# Nanobody substitutions against a Chloroflexota PCRF domain-containing protein

The starting nanobody covered a largely helical surface of the target, a PCRF domain-containing protein from a Chloroflexota bacterium. This surface combined aromatic and aliphatic side chains with charged ones and ran into an acidic C-terminal tail. All structures and effects on binding described here came from a prediction model, not from laboratory measurement.

Target sequence: MTNLNADDQSPEKHPSGDKAQVERYQQLVLEYEKLAAEIDGLLMRNDGGTEEMSDEDYRRYRKLADQRDEVHNQLRHLESILFDDN

Starting nanobody: QVQLQESGGGLVQPGGSLRLSCAASGTSVRGSALGWYRQAPGKERELVASIGVAGYIKYAESVEGRFTISRDNVKNTLYLQMNSLKPEDTAMYYCRDLITNSWGQGTQVTVSS

The two are predicted to dock like this:
């Protein structure tokens, strides 16, 4: 009776970049939260809106909002990939 | 330490409704990316509905406006309202937190006449 050595070292297929995508996603979440907090702080200093902002504050607000929107687009893209990759 | 616990499954007749709950601890449902998946016997697990960190919602085509995902930040709970249930909706339903890749243990939904 021959004794078979089972070699259980079958390499698992890991899609290249999945861990990197999760790490990128987590970084984007932190950036989104930072931008949201900066926008909230700016709005609070201006009675919760943009109507009373100085020109300087309004430029700052627009820059932050554009950055948040870009991060949001990247978040939506990665979320679509990561939710489907279960 | 993230833990997710589903509840609200059961036996229901076609056309009926159920609301599933996913109670979270160790994480907040506010600002999380969360999803509902289901798996019927002999089939692959599929995404049913998701809500992204910024609130973007997506549904599988098969649930065509019959299901509604939502979250309650006060109760720290994710919901799936399931209306107009069909036998094809019979499955084990799981919630998932995408950031931590945490899964609940599931709740069974059975739609049978």
């Amino acid at each position: 009776m021959t004794n078979l050595n089972a070699d259980d070292q079958s390499p698992e297929k890991h899609p290249s970049g999945d861990k990197a995508q999760v790490e990128r996603y987590q970084q984007l979440v932190l950036e989104y939260e930072k931008l949201a907090a900066e926008i909230d702080g700016l709005l609070m200093r201006n009675d919760g809106g943009t109507e009373e902002m100085s020109d300087e504050d309004y430029r700052r607000y627009r820059k932050l909002a554009d950055q948040r929107d870009e991060v949001h687009n990247q978040l939506r893209h990665l979320e679509s990939i990561l939710f489907d990759d279960n | 330490q993230v833990q997710l616990q589903e509840s609200g499954g059961g036996l229901v007749q076609p056309g009926g409704s159920l609301r599933l709950s996913c109670a979270a601890s160790g994480t907040s449902v506010r600002g999380s990316a969360l999803g509902w998946y289901r798996q019927a016997p002999g089939k692959e697990r599929e995404l049913v509905a998701s809500i992204g960190v910024a609130g973007y919602i997506k549904y599988a085509e098969s649930v065509e406006g019959r299901f509604t995902i939502s979250r309650d930040n006060v109760k720290n709970t994710l919901y799936l309202q399931m209306n107009s249930l069909k036998p094809e909706d019979t499955a084990m339903y799981y919630c998932r937190d995408l950031i931590t890749n945490s899964w609940g243990q599931g709740t069974q939904v059975t739609v049978s006449s």

Residues are numbered sequentially along each chain, not by an antibody scheme. In the starting model, binder A33, Y37, L47, S50 and L98 surrounded target F83. The binder's CDR2 loop reached target V29, Y32, H72, L75, R76 and E79, while I99 in CDR3 lay against target Y25 and Q26. Each round was built on and compared with the best design so far, called the parent.

## 1. L98I

With L98I in CDR3, the design ranked better and became the parent. Isoleucine touched the same target residues as leucine had: E79, L82 and F83. Binder R96 also gained a hydrogen bond to the backbone of target D85. Branching closer to the main chain may have adjusted the loop while preserving its hydrophobic fit.

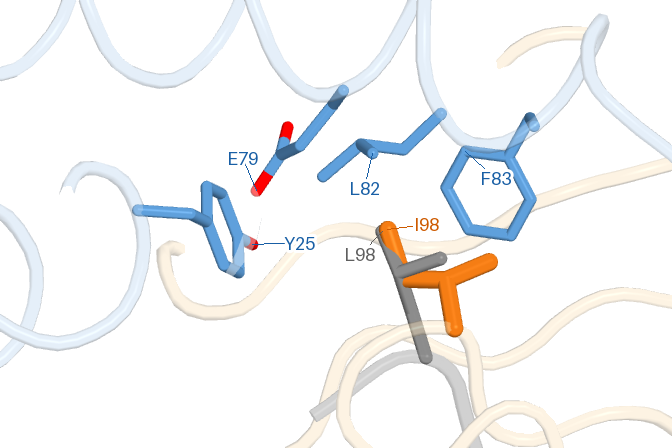
L98I beside target Y25, E79, L82 and F83, with the old side chain in gray, the new one in orange and target residues in blue. The close-ups each come from a single predicted structure, whose polar contacts are dashed; the discussion ignores those that don't recur across predictions.

## 2. N101G

The CDR3 substitution N101G ranked far worse and was dropped. The asparagine had made no lasting contact with the target, yet the variant could not be placed on it with confidence. Contacts did not explain this, although glycine may have made the loop too flexible.

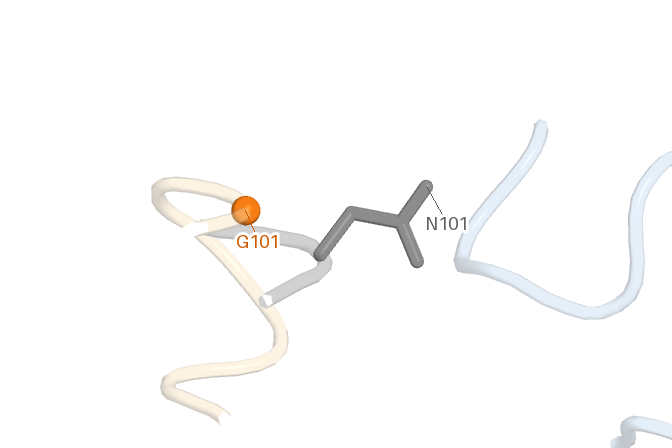
N101G, with no target residue near enough to be drawn.

## 3. A33G, I98Y and I99F

Combining A33G in CDR1 with I98Y and I99F in CDR3 gave a design expected to be a far weaker binder, so the parent stayed. The original residues had together covered target Y25, Q26, E79, L82 and F83, and no reliable binding arrangement emerged without them. Losing a methyl group while adding bulky rings may have spoiled the fit, but the effects could not be separated.

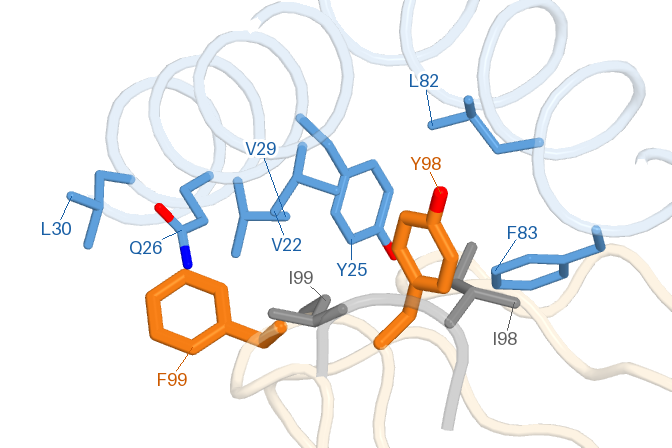
I98Y and I99F with target V22, Y25, Q26, V29, L30, L82 and F83.

## 4. L34G, G35S and S50P

A variant carrying L34G and G35S in CDR1 and S50P in CDR2 ranked far worse and was discarded. Binder S50 had rested against target F83, which L34 and G35 only grazed. The variant's position on the target was uncertain. Glycine and proline can both disturb a β-strand, so the surface supporting this contact may have been distorted.

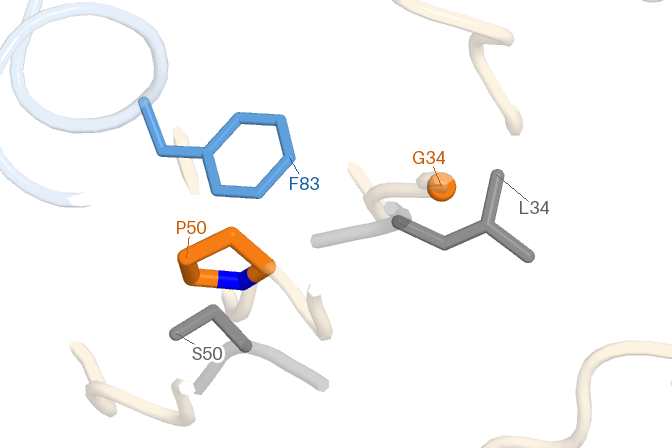
S50P and L34G near target F83.

## 5. G35A

G35A alone, in CDR1, ranked far worse and was not kept. The added methyl group pressed against target F83, which glycine had scarcely reached. However, binder V53 lost contact with target L75, and binder I98 with target E79. The target's ring probably needed the space left by glycine, and filling it may have disturbed the neighbouring contacts.

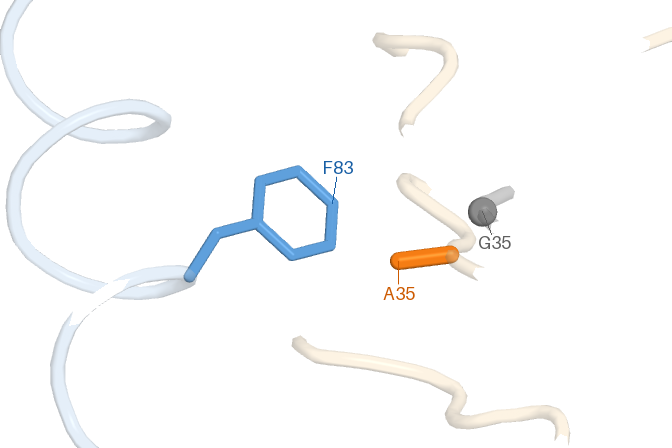
G35A next to target F83.

## 6. G35L and A54G

Pairing G35L in CDR1 with A54G in CDR2 was expected to make a much weaker binder, and the parent was retained. No dependable model of the complex resulted. Leucine added still more bulk near target F83, while glycine removed the methyl group that had met target Y32 and H72. Crowding at binder position 35 would fit round 5, though either substitution could have contributed.

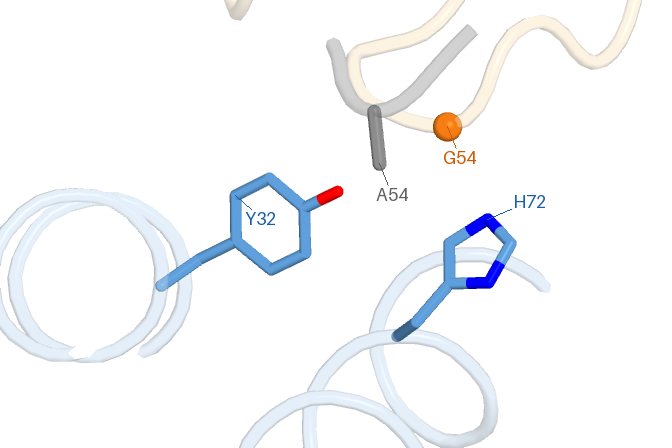
A54G with target Y32 and H72.

## 7. S50A and I51V

The CDR2 substitutions S50A and I51V together ranked far worse and were set aside. Binder S50 had contacted target F83 and I51 had just brushed it, but the variant could not be docked convincingly. Removing only a hydroxyl and a methyl group had an effect that these contacts did not readily explain.

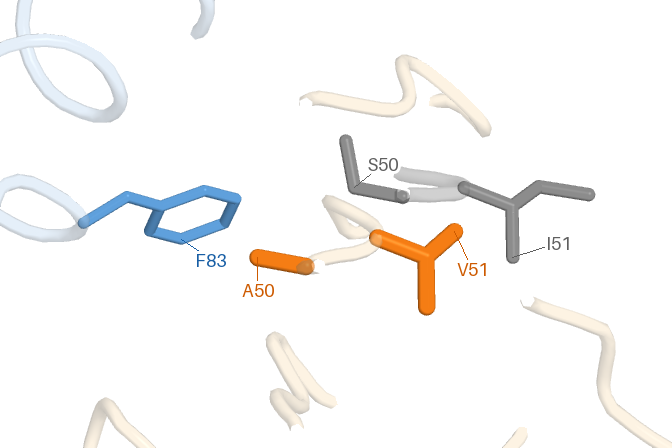
S50A and I51V near target F83.

## 8. V53I and Y56G

With V53I and Y56G in CDR2, the design ranked worse, leaving the parent in place. Isoleucine kept valine's contacts with target Y25 and V29 and its backbone hydrogen bond to E79. It added a backbone bond to target Y25 but no longer reached L75. Glycine gave up the tyrosine's contact with target R76, and binder I98 lost target E79. The reduced packing may have outweighed the new bond, with neither substitution singled out.

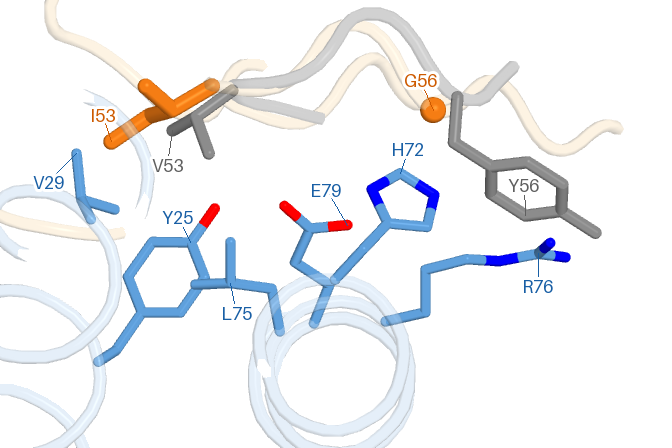
V53I and Y56G with target Y25, V29, H72, L75, R76 and E79.

## 9. S28I, G31F and I99L

S28I and G31F in CDR1, together with I99L in CDR3, were expected to give a stronger binder, and all were carried forward. Binder positions 28 and 31 had previously made no stable target contact. Now F31 lay across target Y32, E33 and A36, while I28 skimmed E33. Binder L99 retained target Y25 and Q26.

The nanobody also shifted. Its R30 packed against and hydrogen-bonded to target Y32, and its V53 gained a backbone bond to target Y25. Binder A33 lost target Y25, and binder Y37 lost target F83. Covering more of the helix with an aromatic ring was a plausible source of the gain, though this round did not isolate it.

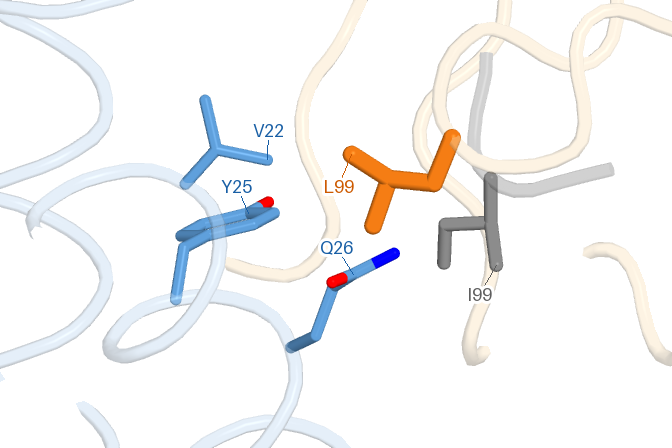
I99L with target V22, Y25 and Q26, the old binder superposed on the new pose.

## 10. F31S, I98L and N101G

The combination of F31S in CDR1 with I98L and N101G in CDR3 ranked far worse and was rejected. Serine hydrogen-bonded to target E33 in place of the ring's broad contact, and binder R30 and V53 both lost target Y32. Binder L98 still met target F83, G101 stayed off the interface, and K58 gained a bond to the backbone of target D84. Lost coverage of the helix may have mattered, but the CDR3 substitutions had each been the poorer option in earlier rounds.

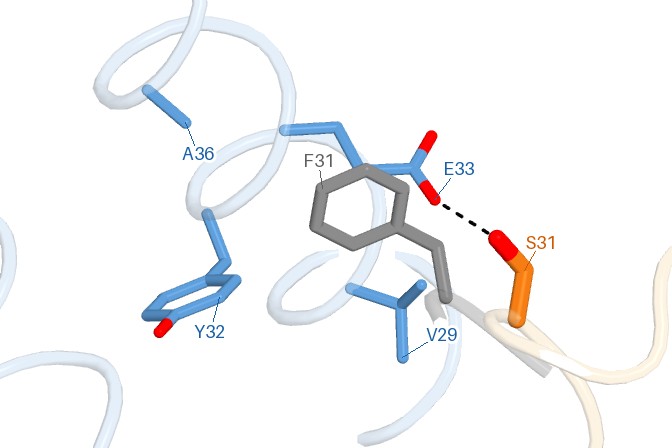
F31S with target V29, Y32, E33 and A36.

## 11. L99W and N101G

L99W with N101G, both in CDR3, ranked worse, and neither was adopted. Tryptophan touched target Q26, V29 and L30 and formed a backbone hydrogen bond to Q26, but lacked leucine's contact with Y25. Position 101 remained out of contact. As the nanobody moved, its A33 gained target Y25 and E79 and its Y37 bonded to the F83 backbone, while its R30 and F31 left target Y32. The larger ring may have driven this move, although N101G confounded the comparison.

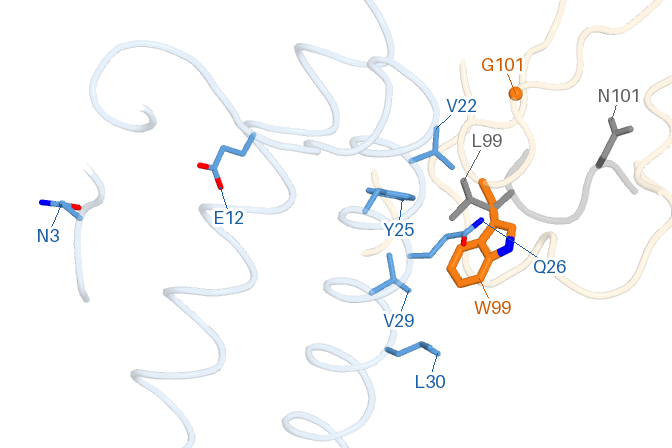
L99W and N101G with target N3, E12, V22, Y25, Q26, V29 and L30.

## 12. F31V

On its own, F31V in CDR1 was expected to yield a weaker binder, so phenylalanine stayed. Valine made only glancing contact with target V29 and E33, where the ring had covered Y32, E33 and A36. In the shifted complex, binder R30 traded target Y32 for a salt bridge with E33. The backbone bond to target Y25 passed from binder V53 to A33. A small hydrophobic side chain apparently could not replace the ring's reach.

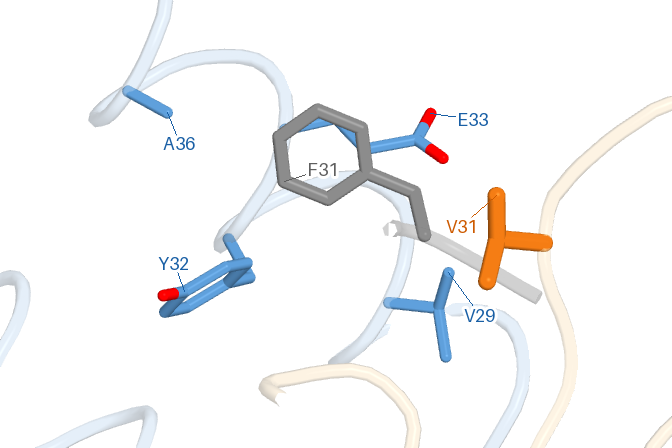
F31V with target V29, Y32, E33 and A36.

## 13. G52K, G55K and Y56E

Introducing G52K, G55K and Y56E into CDR2 left the design ranking far worse than the parent, which was kept. The glycines had lain lightly against the target near E79. Binder K52 now contacted target E79 and F83 and paired with D85, while K55 made a backbone bond to E79. Binder E56 lost the tyrosine's contacts with target R76, E79, S80 and D84, and the nanobody shifted, taking its R30 and F31 off target Y32. New salt bridges, including binder R96 with target D84, did not compensate. Crowding by lysine or repulsion of glutamate by this acidic region may have been responsible.

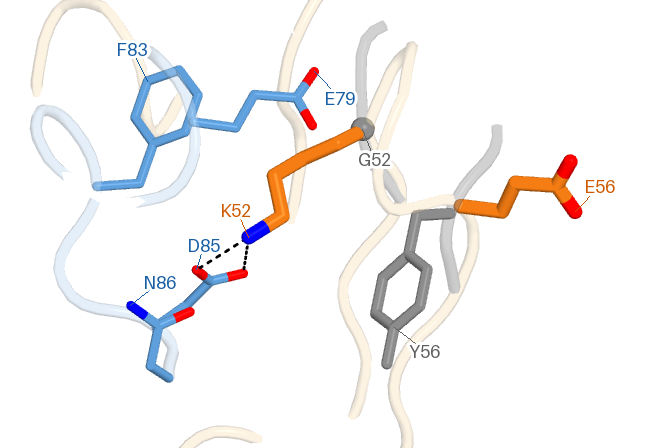
Y56E and G52K with target E79, F83, D85 and N86, the old binder superposed on the new pose.

## 14. A54D, R96Y and L99F

A design with A54D in CDR2 and R96Y and L99F in CDR3 ranked worse and was not pursued. Aspartate hydrogen-bonded to target H72 and formed a salt bridge with R76. However, it lost alanine's contact with target L75 and backbone bond to E79, and brought its negative charge close to that glutamate. Binder Y96 reached target F83 and N86, and F99 added target V29. The nanobody moved, and its R30 and F31 again lost target Y32. Charge repulsion may have offset the added contacts, but no single cause was established.

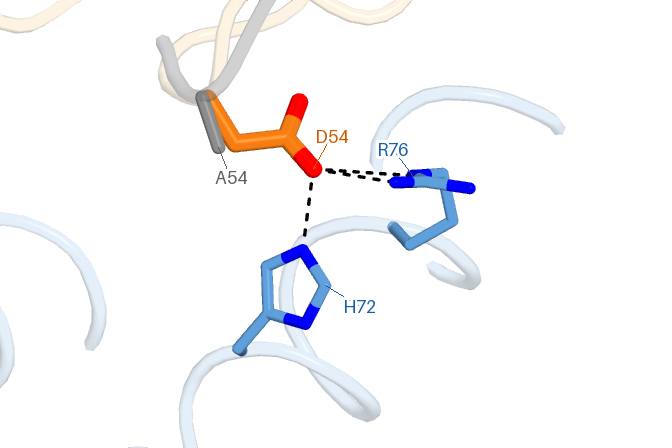
A54D with target H72 and R76, the old binder superposed on the new pose.

## 15. A33E

The single CDR1 substitution A33E was expected to produce a far weaker binder and was dropped. Alanine had sat against target F83, whereas the glutamate variant had no well-defined placement. A longer, charged side chain was probably ill suited to a site beside that hydrophobic ring and near the acidic target E79.

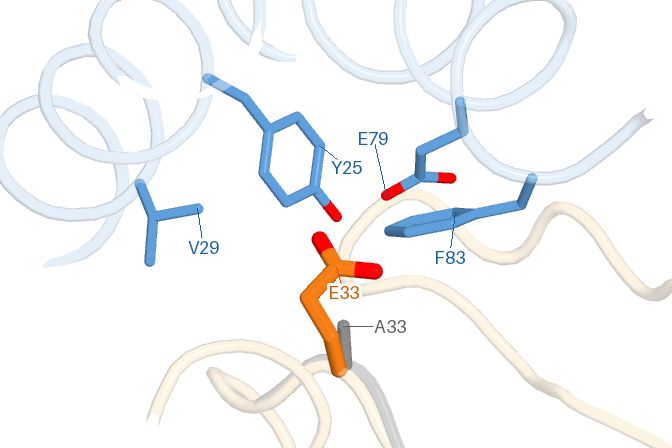
A33E with target Y25, V29, E79 and F83, the variant superposed on the parent's pose.

## 16. A54V

A54V in CDR2 ranked about level with the parent and did not replace it. Valine contacted target Y32 and L75, giving up alanine's packing against H72 and R76 and its backbone bonds to H72 and E79. The nanobody shifted, so that its R30 and F31 lost target Y32, while its A33 gained Y25 and its Y37 and L47 gained F83. These exchanges seemed to balance, suggesting that losing the CDR1 contacts with target Y32 was not always costly.

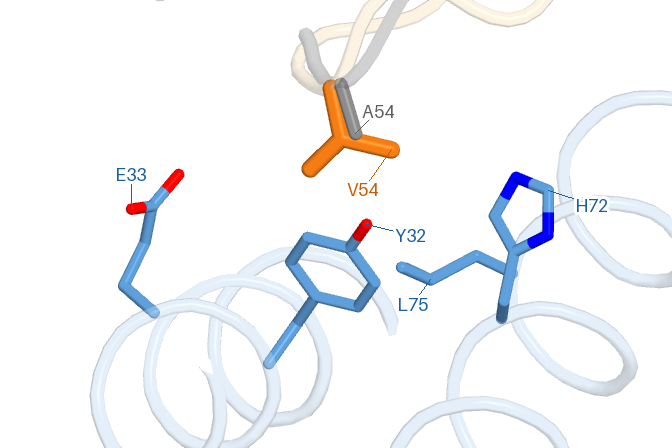
A54V with target Y32, E33, H72 and L75, the old binder superposed on the new pose.

## 17. V29I and Y56G

With V29I in CDR1 and Y56G in CDR2, the design was expected to be a stronger binder and became the parent. Binder position 29 made no persistent target contact before or after. Glycine shed the tyrosine's side-chain contacts but kept the backbone hydrogen bond to target E79. Binder K58 newly lay against target S80 and bonded to the backbones of S80 and L82. Removing the ring may have let the lysine approach, though V29I could also have helped. Y56G had ranked worse in round 8, with a different partner substitution and parent.

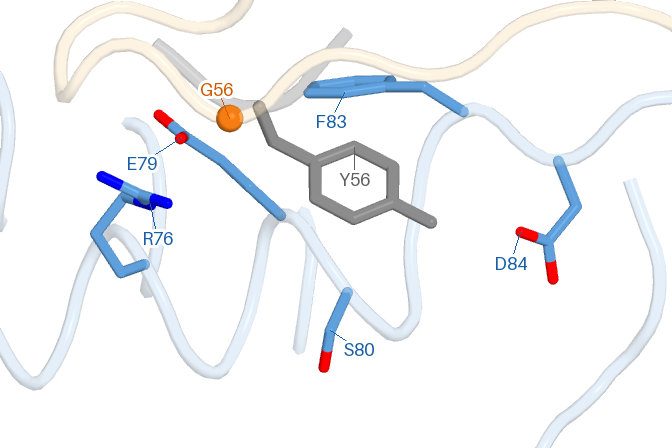
Y56G with target R76, E79, S80, F83 and D84.

## 18. G52Y, G56H and K58L

Together, G52Y, G56H and K58L in CDR2 ranked far worse, and the parent stood. Tyrosine lay against target E79 and F83, and histidine against E79. Leucine touched target F83 and D84 but could not reproduce lysine's bonds to the S80 and L82 backbones or its salt bridge with D84. The nanobody shifted, with its A33 and I98 losing target F83 and its L99 losing target Q26. Added bulk and lost polar anchoring were both plausible causes.

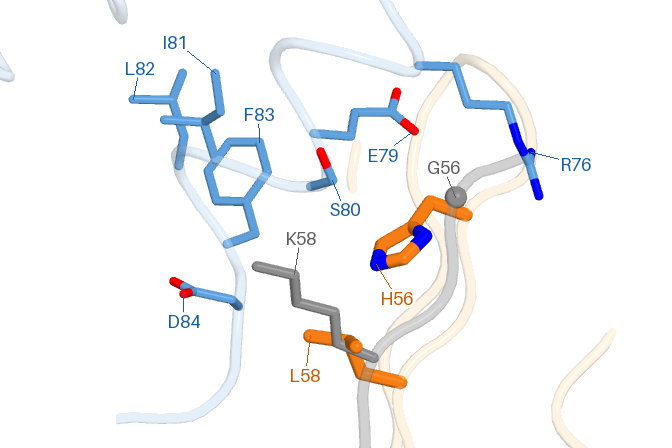
K58L and G56H with target R76, E79, S80, I81, L82, F83 and D84.

## 19. F31T and G56S

F31T in CDR1 combined with G56S in CDR2 was expected to give a much weaker binder and was not retained. Threonine met target V29 and E33 but not Y32 or A36, while serine added a side-chain hydrogen bond to target E79. In the altered complex, binder R30 paired with target E33 and binder S50 touched F83, but binder V53 lost target Y32 and binder K58 lost target S80. The result fitted a preference for a large ring at position 31, although serine may also have hindered the lysine.

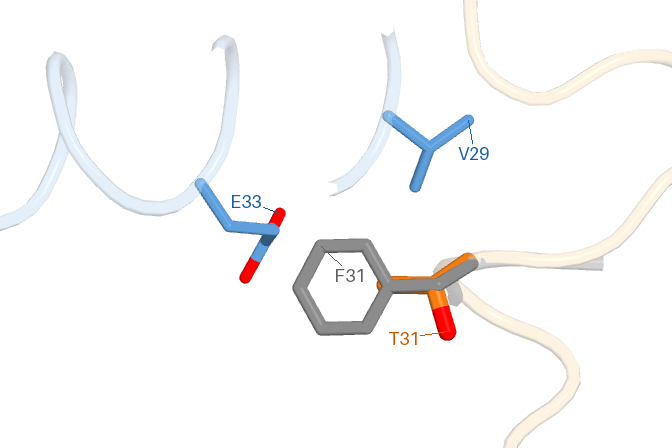
F31T with target V29 and E33, the old binder superposed on the new pose.

## The best design and what the target favors

The best design came from round 17 and carried S28I, V29I, G31F, Y56G, L98I and I99L. It ranked far better than the starting nanobody, and its interface was predicted with confidence.

Final sequence: QVQLQESGGGLVQPGGSLRLSCAASGTIIRFSALGWYRQAPGKERELVASIGVAGGIKYAESVEGRFTISRDNVKNTLYLQMNSLKPEDTAMYYCRDILTNSWGQGTQVTVSS

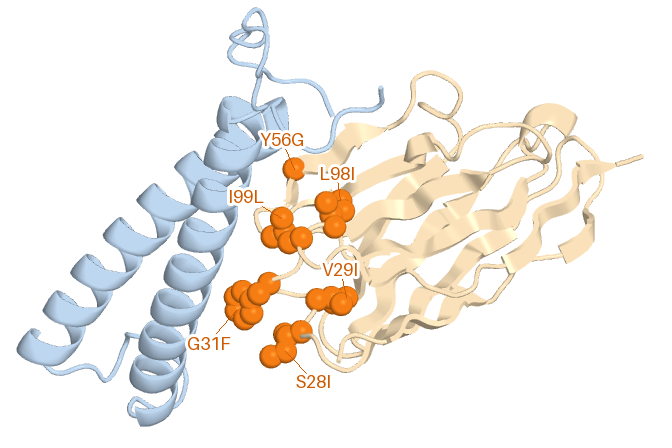
The final complex, with the target in pale blue, the binder in pale orange and side chains that differ from the start as orange spheres.

The predictions favored compact, nonpolar side chains around target F83: alanine at binder position 33, isoleucine at 98 and leucine at 99, which also covered target Y25 and Q26. Glycine at 35 appeared to leave needed room. At binder position 31 they favored a large aromatic ring across target Y32, E33 and A36, beside a salt bridge from binder R30 to target D40.

In CDR2, the models favored small residues that brought the backbone close to the target. Binder V53 lay against target Y25, V29 and Y32, and binder A54 against H72, L75 and R76, with valine tolerated at 54. The backbones at binder positions 53, 54 and 56 all hydrogen-bonded to target E79. With glycine at 56, binder K58 provided a long, positive side chain for the backbones of target S80 and L82 and the carboxylate of D84.

The predictions argued against charge at binder position 33, any of the side chains tried at 35, small residues at 31 and glycine at 101. Bulk at 52, aromatic rings at 98 or 99, and acidic residues near target E79 in CDR2 also fared poorly, though only in combinations. Added contacts did not reliably improve predicted binding, particularly when existing ones were lost in exchange.